# Designing a minibinder for a HicB-like antitoxin

The target is the HicB-like antitoxin of toxin-antitoxin system domain-containing protein, from bacteria.

Target sequence: MANYIAVVHKASKTDFGVSFPDFPGCITAGQTVDEAKDLAQEALALHVKGMIEDGDEMPAPSKLEDIMADADYADVIAYLVVSIPDTKPRTVRINITVPEMTLKQIDAAAKKRGMSRSSFLVHLAQNAIHSDHSQPSA

Starting binder sequence: MTLEEIFEVIREAKEELKGKPPPNPDWEVFLIVKEKLPELSNRELSIAMIEFYRELKKLKKEEEKQ

In silico complex, binder last:
Amino acid sequence: MANYIAVVHKASKTDFGVSFPDFPGCITAGQTVDEAKDLAQEALALHVKGMIEDGDEMPAPSKLEDIMADADYADVIAYLVVSIPDTKPRTVRINITVPEMTLKQIDAAAKKRGMSRSSFLVHLAQNAIHSDHSQPSA
Amino acid sequence: MTLEEIFEVIREAKEELKGKPPPNPDWEVFLIVKEKLPELSNRELSIAMIEFYRELKKLKKEEEKQ
């Protein structure tokens, strides 16, 4: 389980807001603290799912004392610890057959990007999978 | 209302905040968008903001590779 700090916001006329310093743009709100907590767990799960689909690495969890000292979080009323499951996928070995000239092109492109052959191929496949959601004919 | 229409309102909210260093910038954007689009639920706006920042992150990665 990886644990991240969420910060709870409340002004006199607002709902309870919850944001995640380690995940910019991951924000929600609830009419009660219980609802806000539940929606925050949902929001983080959705955000992390998108990061995994995009090939992003998880950020290291920020320390609470660093968040407490940060001017961007000066009016926070509470802090929550929100856990996500460890998301290390199982690695599976596969064998593929590739035309010799195509393989040379793949290796050159991978080297240009500072990537291994396998990392480059996985990255391209992931990008194509995400493009199918946005542009099914690509 | 389309996701693209919500994204435009998110952009407007972020622009309104550029001249002021507010605490809790994501929360302040959220509040401004709720005011402009009161028909959105908290859950709907949360989803839209997550997708908006996901798209911003993709654009920044493309700029860094140029």
């Amino acid at each position: 389980m990886a644990n991240y700090i969420a910060v709870v916001h409340k002004a006199s006329k607002t709902d309870f807001g919850v944001s995640f310093p380690d995940f910019p743009g991951c924000i929600t709100a609830g009419q009660t603290v219980d609802e806000a907590k539940d929606l925050a767990q949902e929001a983080l799960a959705l955000h992390v799912k998108g990061m995994i689909e995009d090939g992003d690495e998880m950020p290291a969890p920020s320390k609470l004392e660093d968040i407490m000292a940060d001017a961007d979080y000066a009016d926070v009323i509470a802090y929550l610890v929100v856990s996500i499951p460890d998301t290390k996928p199982r690695t599976v070995r596969i064998n593929i057959t590739v035309p010799e000239m195509t393989l040379k092109q793949i290796d050159a492109a991978a080297k240009k990007r500072g990537m291994s052959r396998s990392s480059f191929l996985v990255h391209l496949a992931q990008n194509a999978i995400h493009s199918d959601h946005s542009q099914p004919s690509a | 209302m389309t996701l693209e229409e919500i994204f435009e309102v998110i952009r407007e909210a972020k622009e309104e905040l550029k001249g002021k260093p507010p605490p809790n910038p994501d929360w302040e954007v959220f509040l401004i968008v709720k005011e402009k689009l009161p028909e959105l639920s908290n859950r709907e706006l949360s989803i839209a903001m997550i997708e908006f920042y996901r798209e911003l992150k993709k654009l920044k990665k493309e700029e860094e590779k140029q």

Nothing here has been measured in a laboratory: all structures and effects on binding are computed predictions.

## The far end of helix 3 and the loop before helix 2

Is K58R a favourable change for binding the target? It is predicted to be neutral, so the starting design remains the parent sequence, on which the next mutant is built. Lysine and arginine are both positively charged, and at this position in binder helix 3 either forms a salt bridge with target Asp54.

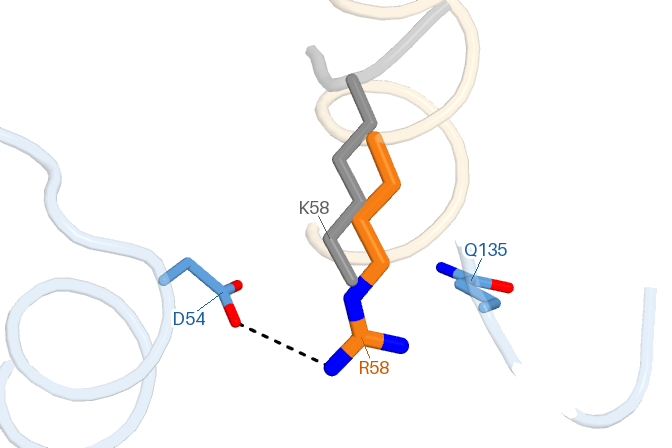
K58R is shown with target Asp54 and Gln135, with the old side chain in gray, the new one in orange and target residues in blue. These views use one predicted model apiece and draw its polar contacts as dashes; the description keeps to bonds found in a majority of the models.

What do N24S, M49S and K65Y together do to affinity? They leave predicted affinity about the same and are not kept. Binder Ser24 preserves the loop's hydrogen bonds to target His9 and the Asp72 backbone, but no longer rests against His9. In helix 3, Ser49 trades packing against target Ile27 for a hydrogen bond to the Gly25 backbone, while Tyr65 only grazes target Asn127.

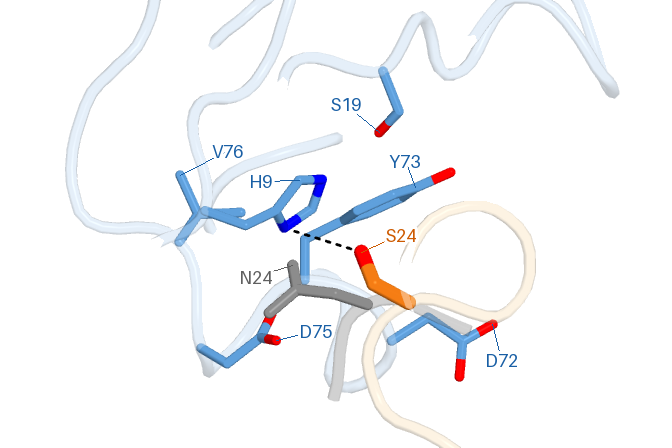
N24S is shown among target residues including His9, Ser19, Asp72 and Tyr73.

Does K57R make this a better binder? Yes, it is predicted to, and this mutant becomes the parent sequence. Arg57 in binder helix 3 retains lysine's salt bridge with target Asp56 and adds a hydrogen bond to target His47. Its broad guanidinium group can serve several partners, which may explain the gain even though binder Lys58 loses its bridge to target Asp54.

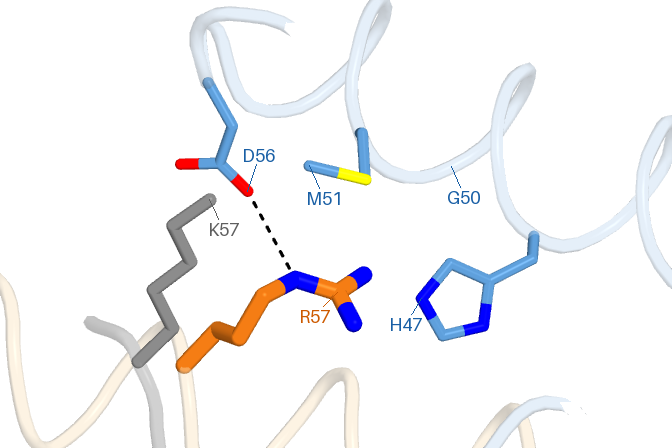
K57R is shown with target His47, Gly50, Met51 and Asp56.

After K61R, how well does the binder bind? It is expected to bind about as well as before, so Lys61 stays. One helical turn beyond binder Arg57, the new arginine keeps the salt bridge with target Asp56 but lacks lysine's hydrogen bond to the target Asp54 backbone. Here the larger charged group finds no extra partner.

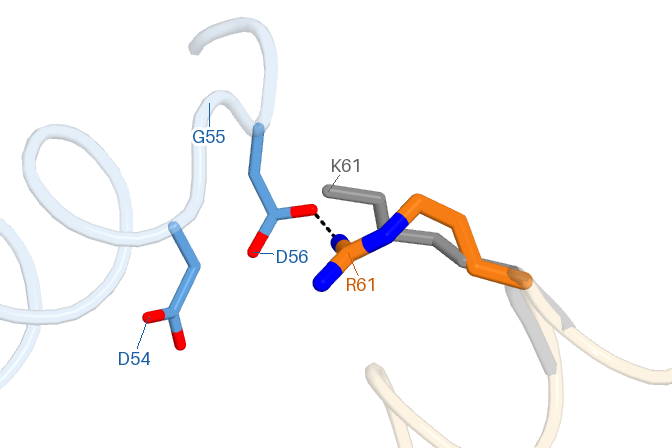
K61R is shown with target Asp54, Gly55 and Asp56.

Is the combination of N24A, F30L and K61V favourable for binding? No, the prediction is unfavourable, and the mutant is dropped. Binder Ala24 loses the hydrogen bonds to target His9 and Asp72. Leu30 in helix 2 still meets target Ile27 and Thr28 but misses Ala29, and uncharged Val61 gives up target Asp54 and Asp56. Any of these losses could contribute, and a new salt bridge from binder Lys34 to target Asp15 apparently cannot offset them.

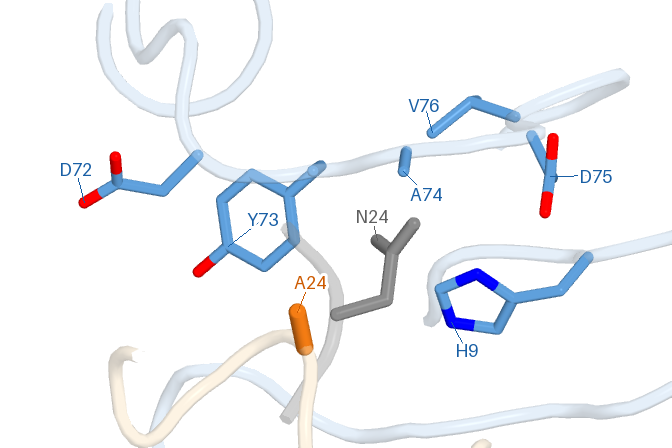
N24A is shown among target residues including His9, Asp72 and Tyr73.

## Helix 2 and its surroundings

What does S41T do to affinity for the target? Modelled affinity is essentially unchanged, and Ser41 stays. In the binder loop leading into helix 3, neither serine nor threonine makes lasting contact with the target.

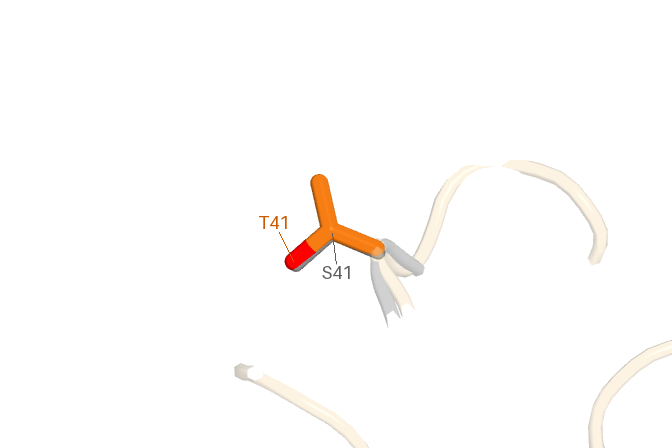
S41T is shown with no target residue near enough to draw.

Does D26E make this a better binder? No, it is predicted to be about the same, so Asp26 stays. Either acid in binder helix 2 hydrogen-bonds to the backbone of target Gly25. The longer glutamate also leans against target Pro24, without evident benefit.

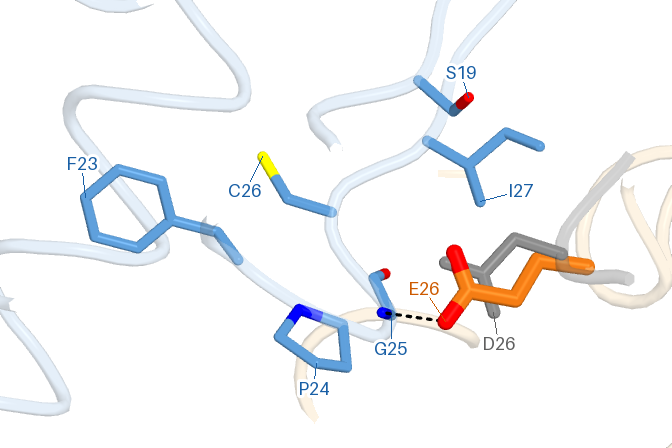
D26E is shown among target residues including Pro24, Gly25 and Ile27.

After P22V, P23G and M49I, how well does the binder bind? Better than before, by prediction, and all three substitutions enter the parent sequence. In helix 3, branched Ile49 keeps methionine's contact with target Ile27 and also covers Gly25. The binder's loop prolines had only brushed the target, and their replacements do no more, although removing prolines may let the loop settle differently.

Nearby, binder Asn24 exchanges its backbone hydrogen bond to target Asp72 for a bond to Ser19, and binder Asp26 comes to rest on target Ile27. The gain cannot be assigned to any one substitution.

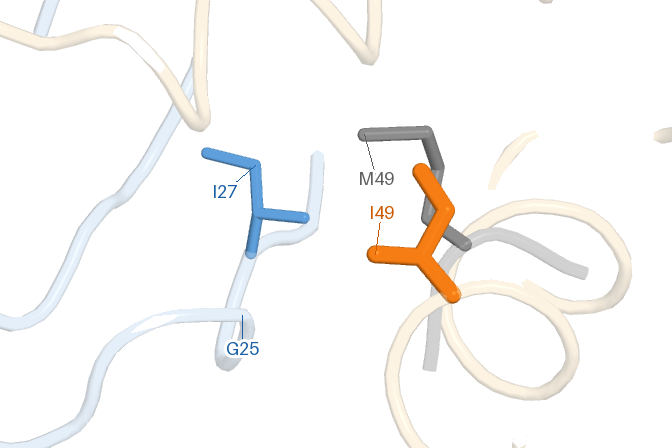
M49I is shown with target Gly25 and Ile27.

Is W27L a favourable change for binding? No, it is computed to be unfavourable, and Trp27 stays. From binder helix 2, the tryptophan spreads across target His9, Gly17, Ile27 and Ala29, whereas leucine reaches only His9 and Ile27. Binder Leu31 also shifts from target Thr14 to Ala11. Leucine is probably too small to cover this surface of the target's strands.

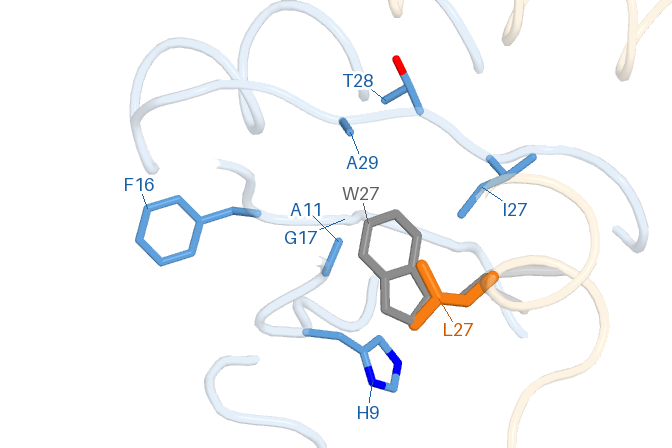
W27L is shown among target residues including His9, Gly17, Ile27 and Ala29.

## The middle of helix 3 and the patch around target His9

What do I50N, Y53Q and R54E together do to affinity? They lower predicted affinity sharply and are discarded. Binder Asn50 gains a hydrogen bond to target His47 but loses Ala43 and puts a polar amide against Leu46. Binder Gln53 still lies on target Pro24 and Gly25, and adds His47. Binder Glu54 forfeits the salt bridges to target Glu53 and Asp54 and brings a negative charge close to the latter. Repulsion and poorer hydrophobic packing are both plausible causes, which this mutant cannot separate.

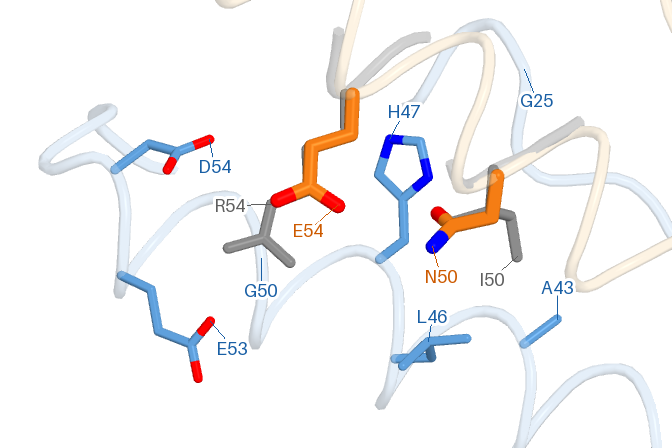
I50N and R54E are shown among target residues including Ala43, Leu46, His47, Glu53 and Asp54.

Does N24Q make this a better binder? Yes, in the prediction it does, and Gln24 joins the parent sequence. This loop residue still lies against target His9 and Tyr73, but its hydrogen bond moves from target Ser19 to the Asp72 backbone. The extra methylene may let it bond more comfortably while preserving the packing.

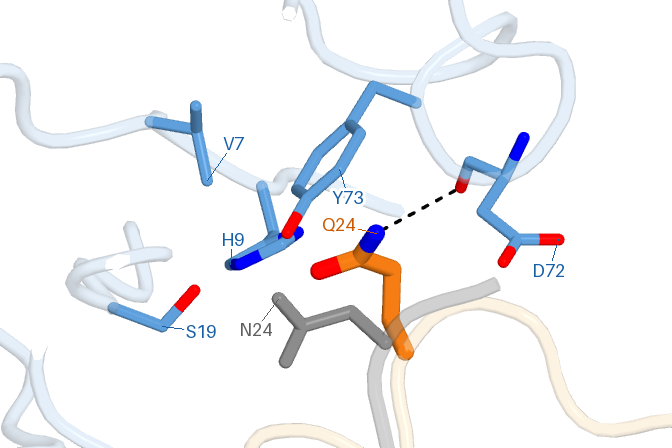
N24Q is shown with target Val7, His9, Ser19, Asp72 and Tyr73.

After R54Y, how well does the binder bind? It is expected to bind less well, so Arg54 stays. Tyrosine still sits against target Gly50 and Asp54, but offers only a hydrogen bond to Glu53 in place of salt bridges to Glu53 and Asp54. This acidic patch seems to prefer a positive partner, consistent with the mutant containing R54E. Other contacts also disappear, including the hydrogen bond from binder Asn42 to the target Ala29 backbone.

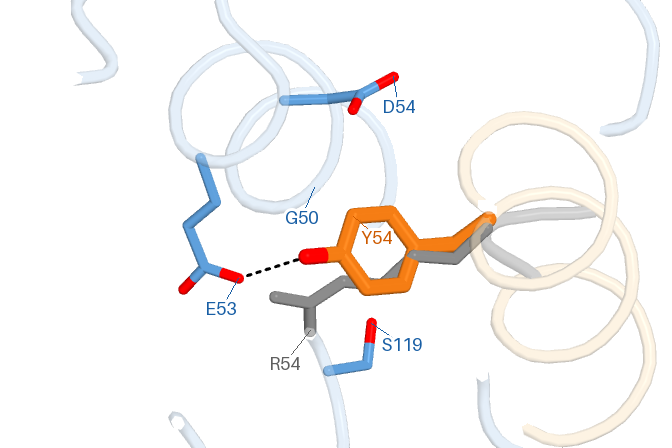
R54Y is shown with target Gly50, Glu53, Asp54 and Ser119, with the old binder overlaid on the new pose.

Is W27F favourable for binding? No, it is predicted to be strongly unfavourable and is not kept. Phenylalanine holds on to target His9, Gly17 and Ile27 and picks up Ala11, but loses Thr14 and Ala29. Binder Leu31 again leaves target Thr14, while binder Lys34 gains a salt bridge to target Asp15.

Both smaller replacements for Trp27 miss target Ala29, suggesting that the full span of the indole ring matters. The contacts do not explain why phenylalanine costs so much.

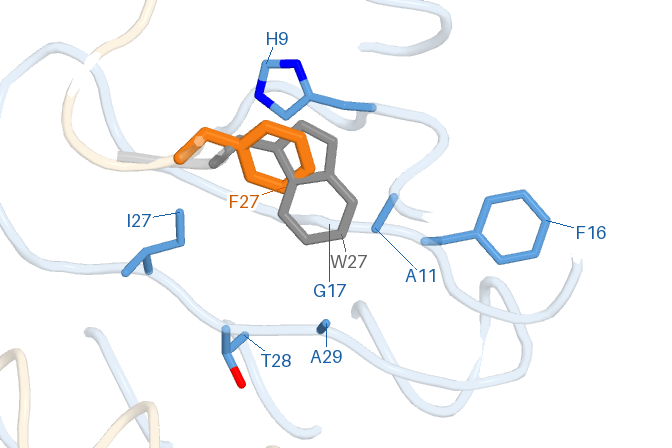
W27F is shown among target residues including His9, Ala11, Gly17, Ile27 and Ala29.

## Along helix 3 and the loop leading into it

What does K65Y alone do to affinity? It leaves computed affinity about where it was, and Lys65 stays. Near the binder's C terminus, lysine has no stable partner, while tyrosine settles against target Asn127. That contact lies outside the main site and seems to add little.

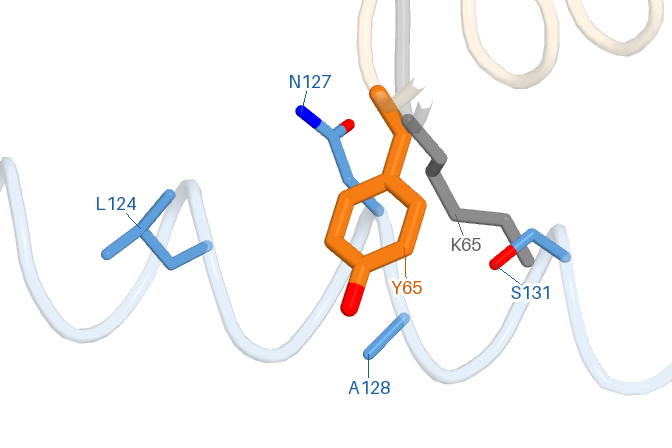
K65Y is shown with target Leu124, Asn127, Ala128 and Ser131, with the old binder overlaid on the new pose.

Do I47R, I49A and Y53D make this a better binder? No, the prediction is much the same, and the parent sequence stands. Binder Arg47 keeps the contact with target Leu46 and adds a salt bridge to Glu42. Binder Ala49 only skims target Gly25 and Ile27, and binder Asp53 keeps Gly25 but loses Pro24. Elsewhere, binder Ser46 gains a hydrogen bond to target Thr28, while binder Arg57 loses its bond to target His47. Gains and losses may cancel.

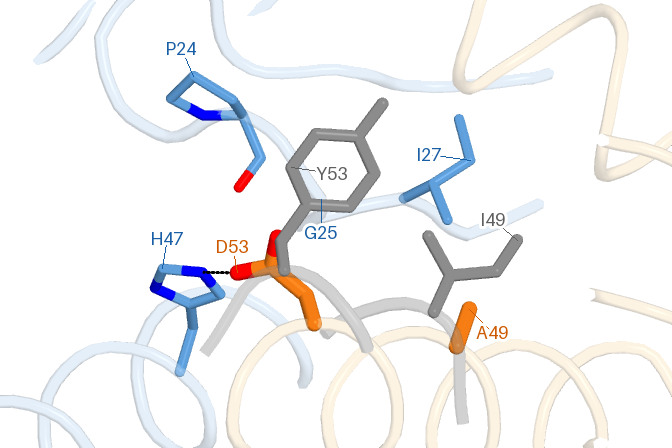
Y53D and I49A are shown with target Pro24, Gly25, Ile27 and His47.

After S41T in the current parent sequence, how well does the binder bind? It is again expected to bind about as well as before, and Ser41 stays. With or without the extra methyl group, this loop position does not hold on to the target.

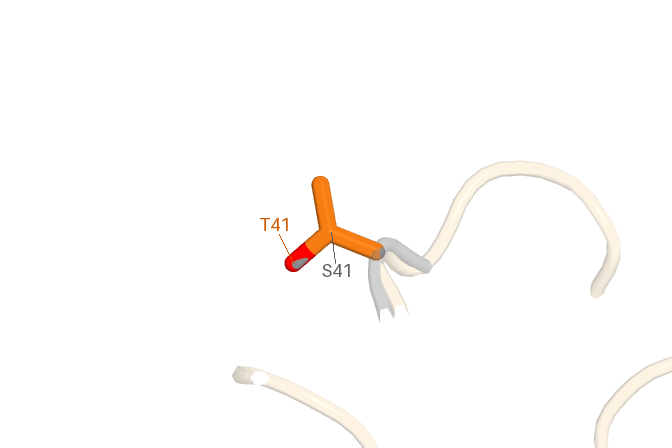
S41T is shown with the old binder overlaid on the new pose and no target residue near enough to draw.

Is E39M a favourable change for binding? It is modelled as neutral and is not kept. The substitution replaces a charge with a hydrophobic side chain in the same binder loop, but neither residue engages the target consistently.

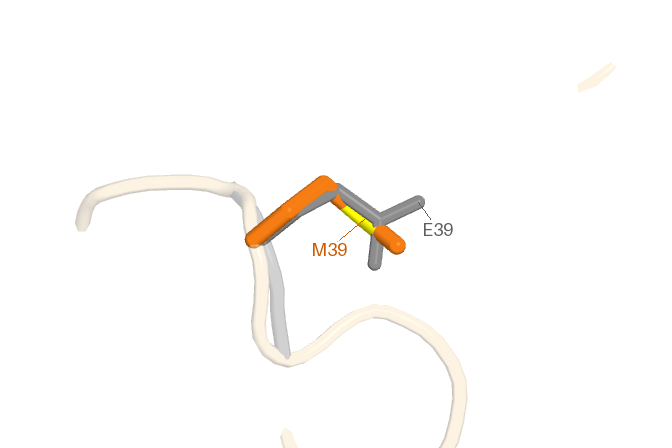
E39M is shown with no target residue within drawing range.

What does K58R do to affinity now that the parent sequence carries Arg57? Predicted affinity again hardly moves, so Lys58 stays. The lysine now only brushes target Asp54, whereas arginine lies against it and forms a salt bridge. Binder Arg54 already pairs with that acid, which may leave little to gain.

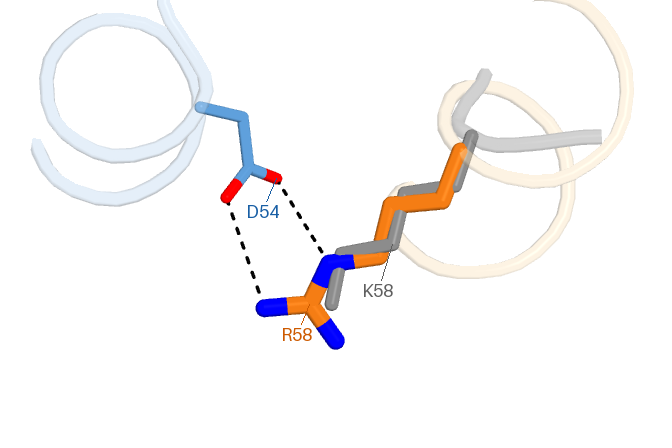
K58R is shown with target Asp54.

## The whole interface

The best design carries P22V, P23G, N24Q, M49I and K57R. It is predicted to bind far better than the starting design, and its interface is modelled with confidence.

Final binder sequence: MTLEEIFEVIREAKEELKGKPVGQPDWEVFLIVKEKLPELSNRELSIAIIEFYRELRKLKKEEEKQ

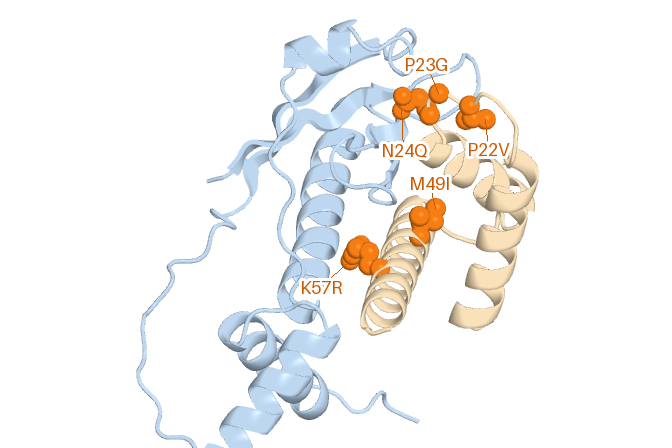
The final complex is shown with the target in pale blue, the binder in pale orange and side chains that differ from the start as orange spheres.

Against the target's strands, the predictions favour a broad hydrophobic surface: binder Trp27 spanning target His9, Gly17, Ile27 and Ala29, with binder Phe30 and Leu31 alongside. In the preceding binder loop, they prefer glutamine to asparagine at position 24.

Along helix 3, the favoured design uses the small polar residues Asn42 and Ser46 to hydrogen-bond to the target backbone. Binder Ile47 and Ile50 meet the target helix around Leu46, while binder Ile49 and Tyr53 cover the region around target Gly25. None of these positions is varied alone, so their requirements are less certain, and positions 47, 49 and 53 tolerate a joint change.

Opposite the target's acids, the predictions favour positive side chains, most clearly binder Arg54 for target Glu53 and Asp54, and binder Arg57 for target Asp56 and nearby His47. Binder Arg43 and Lys61 extend this pattern to target Glu42 and Asp56, respectively.

The predictions argue against shrinking binder Trp27, removing the positive charge at position 54, or trimming positions 24, 30 and 61 together. They show no benefit from the substitutions tried at peripheral positions 39, 41, 58 and 65, even where a new contact appears.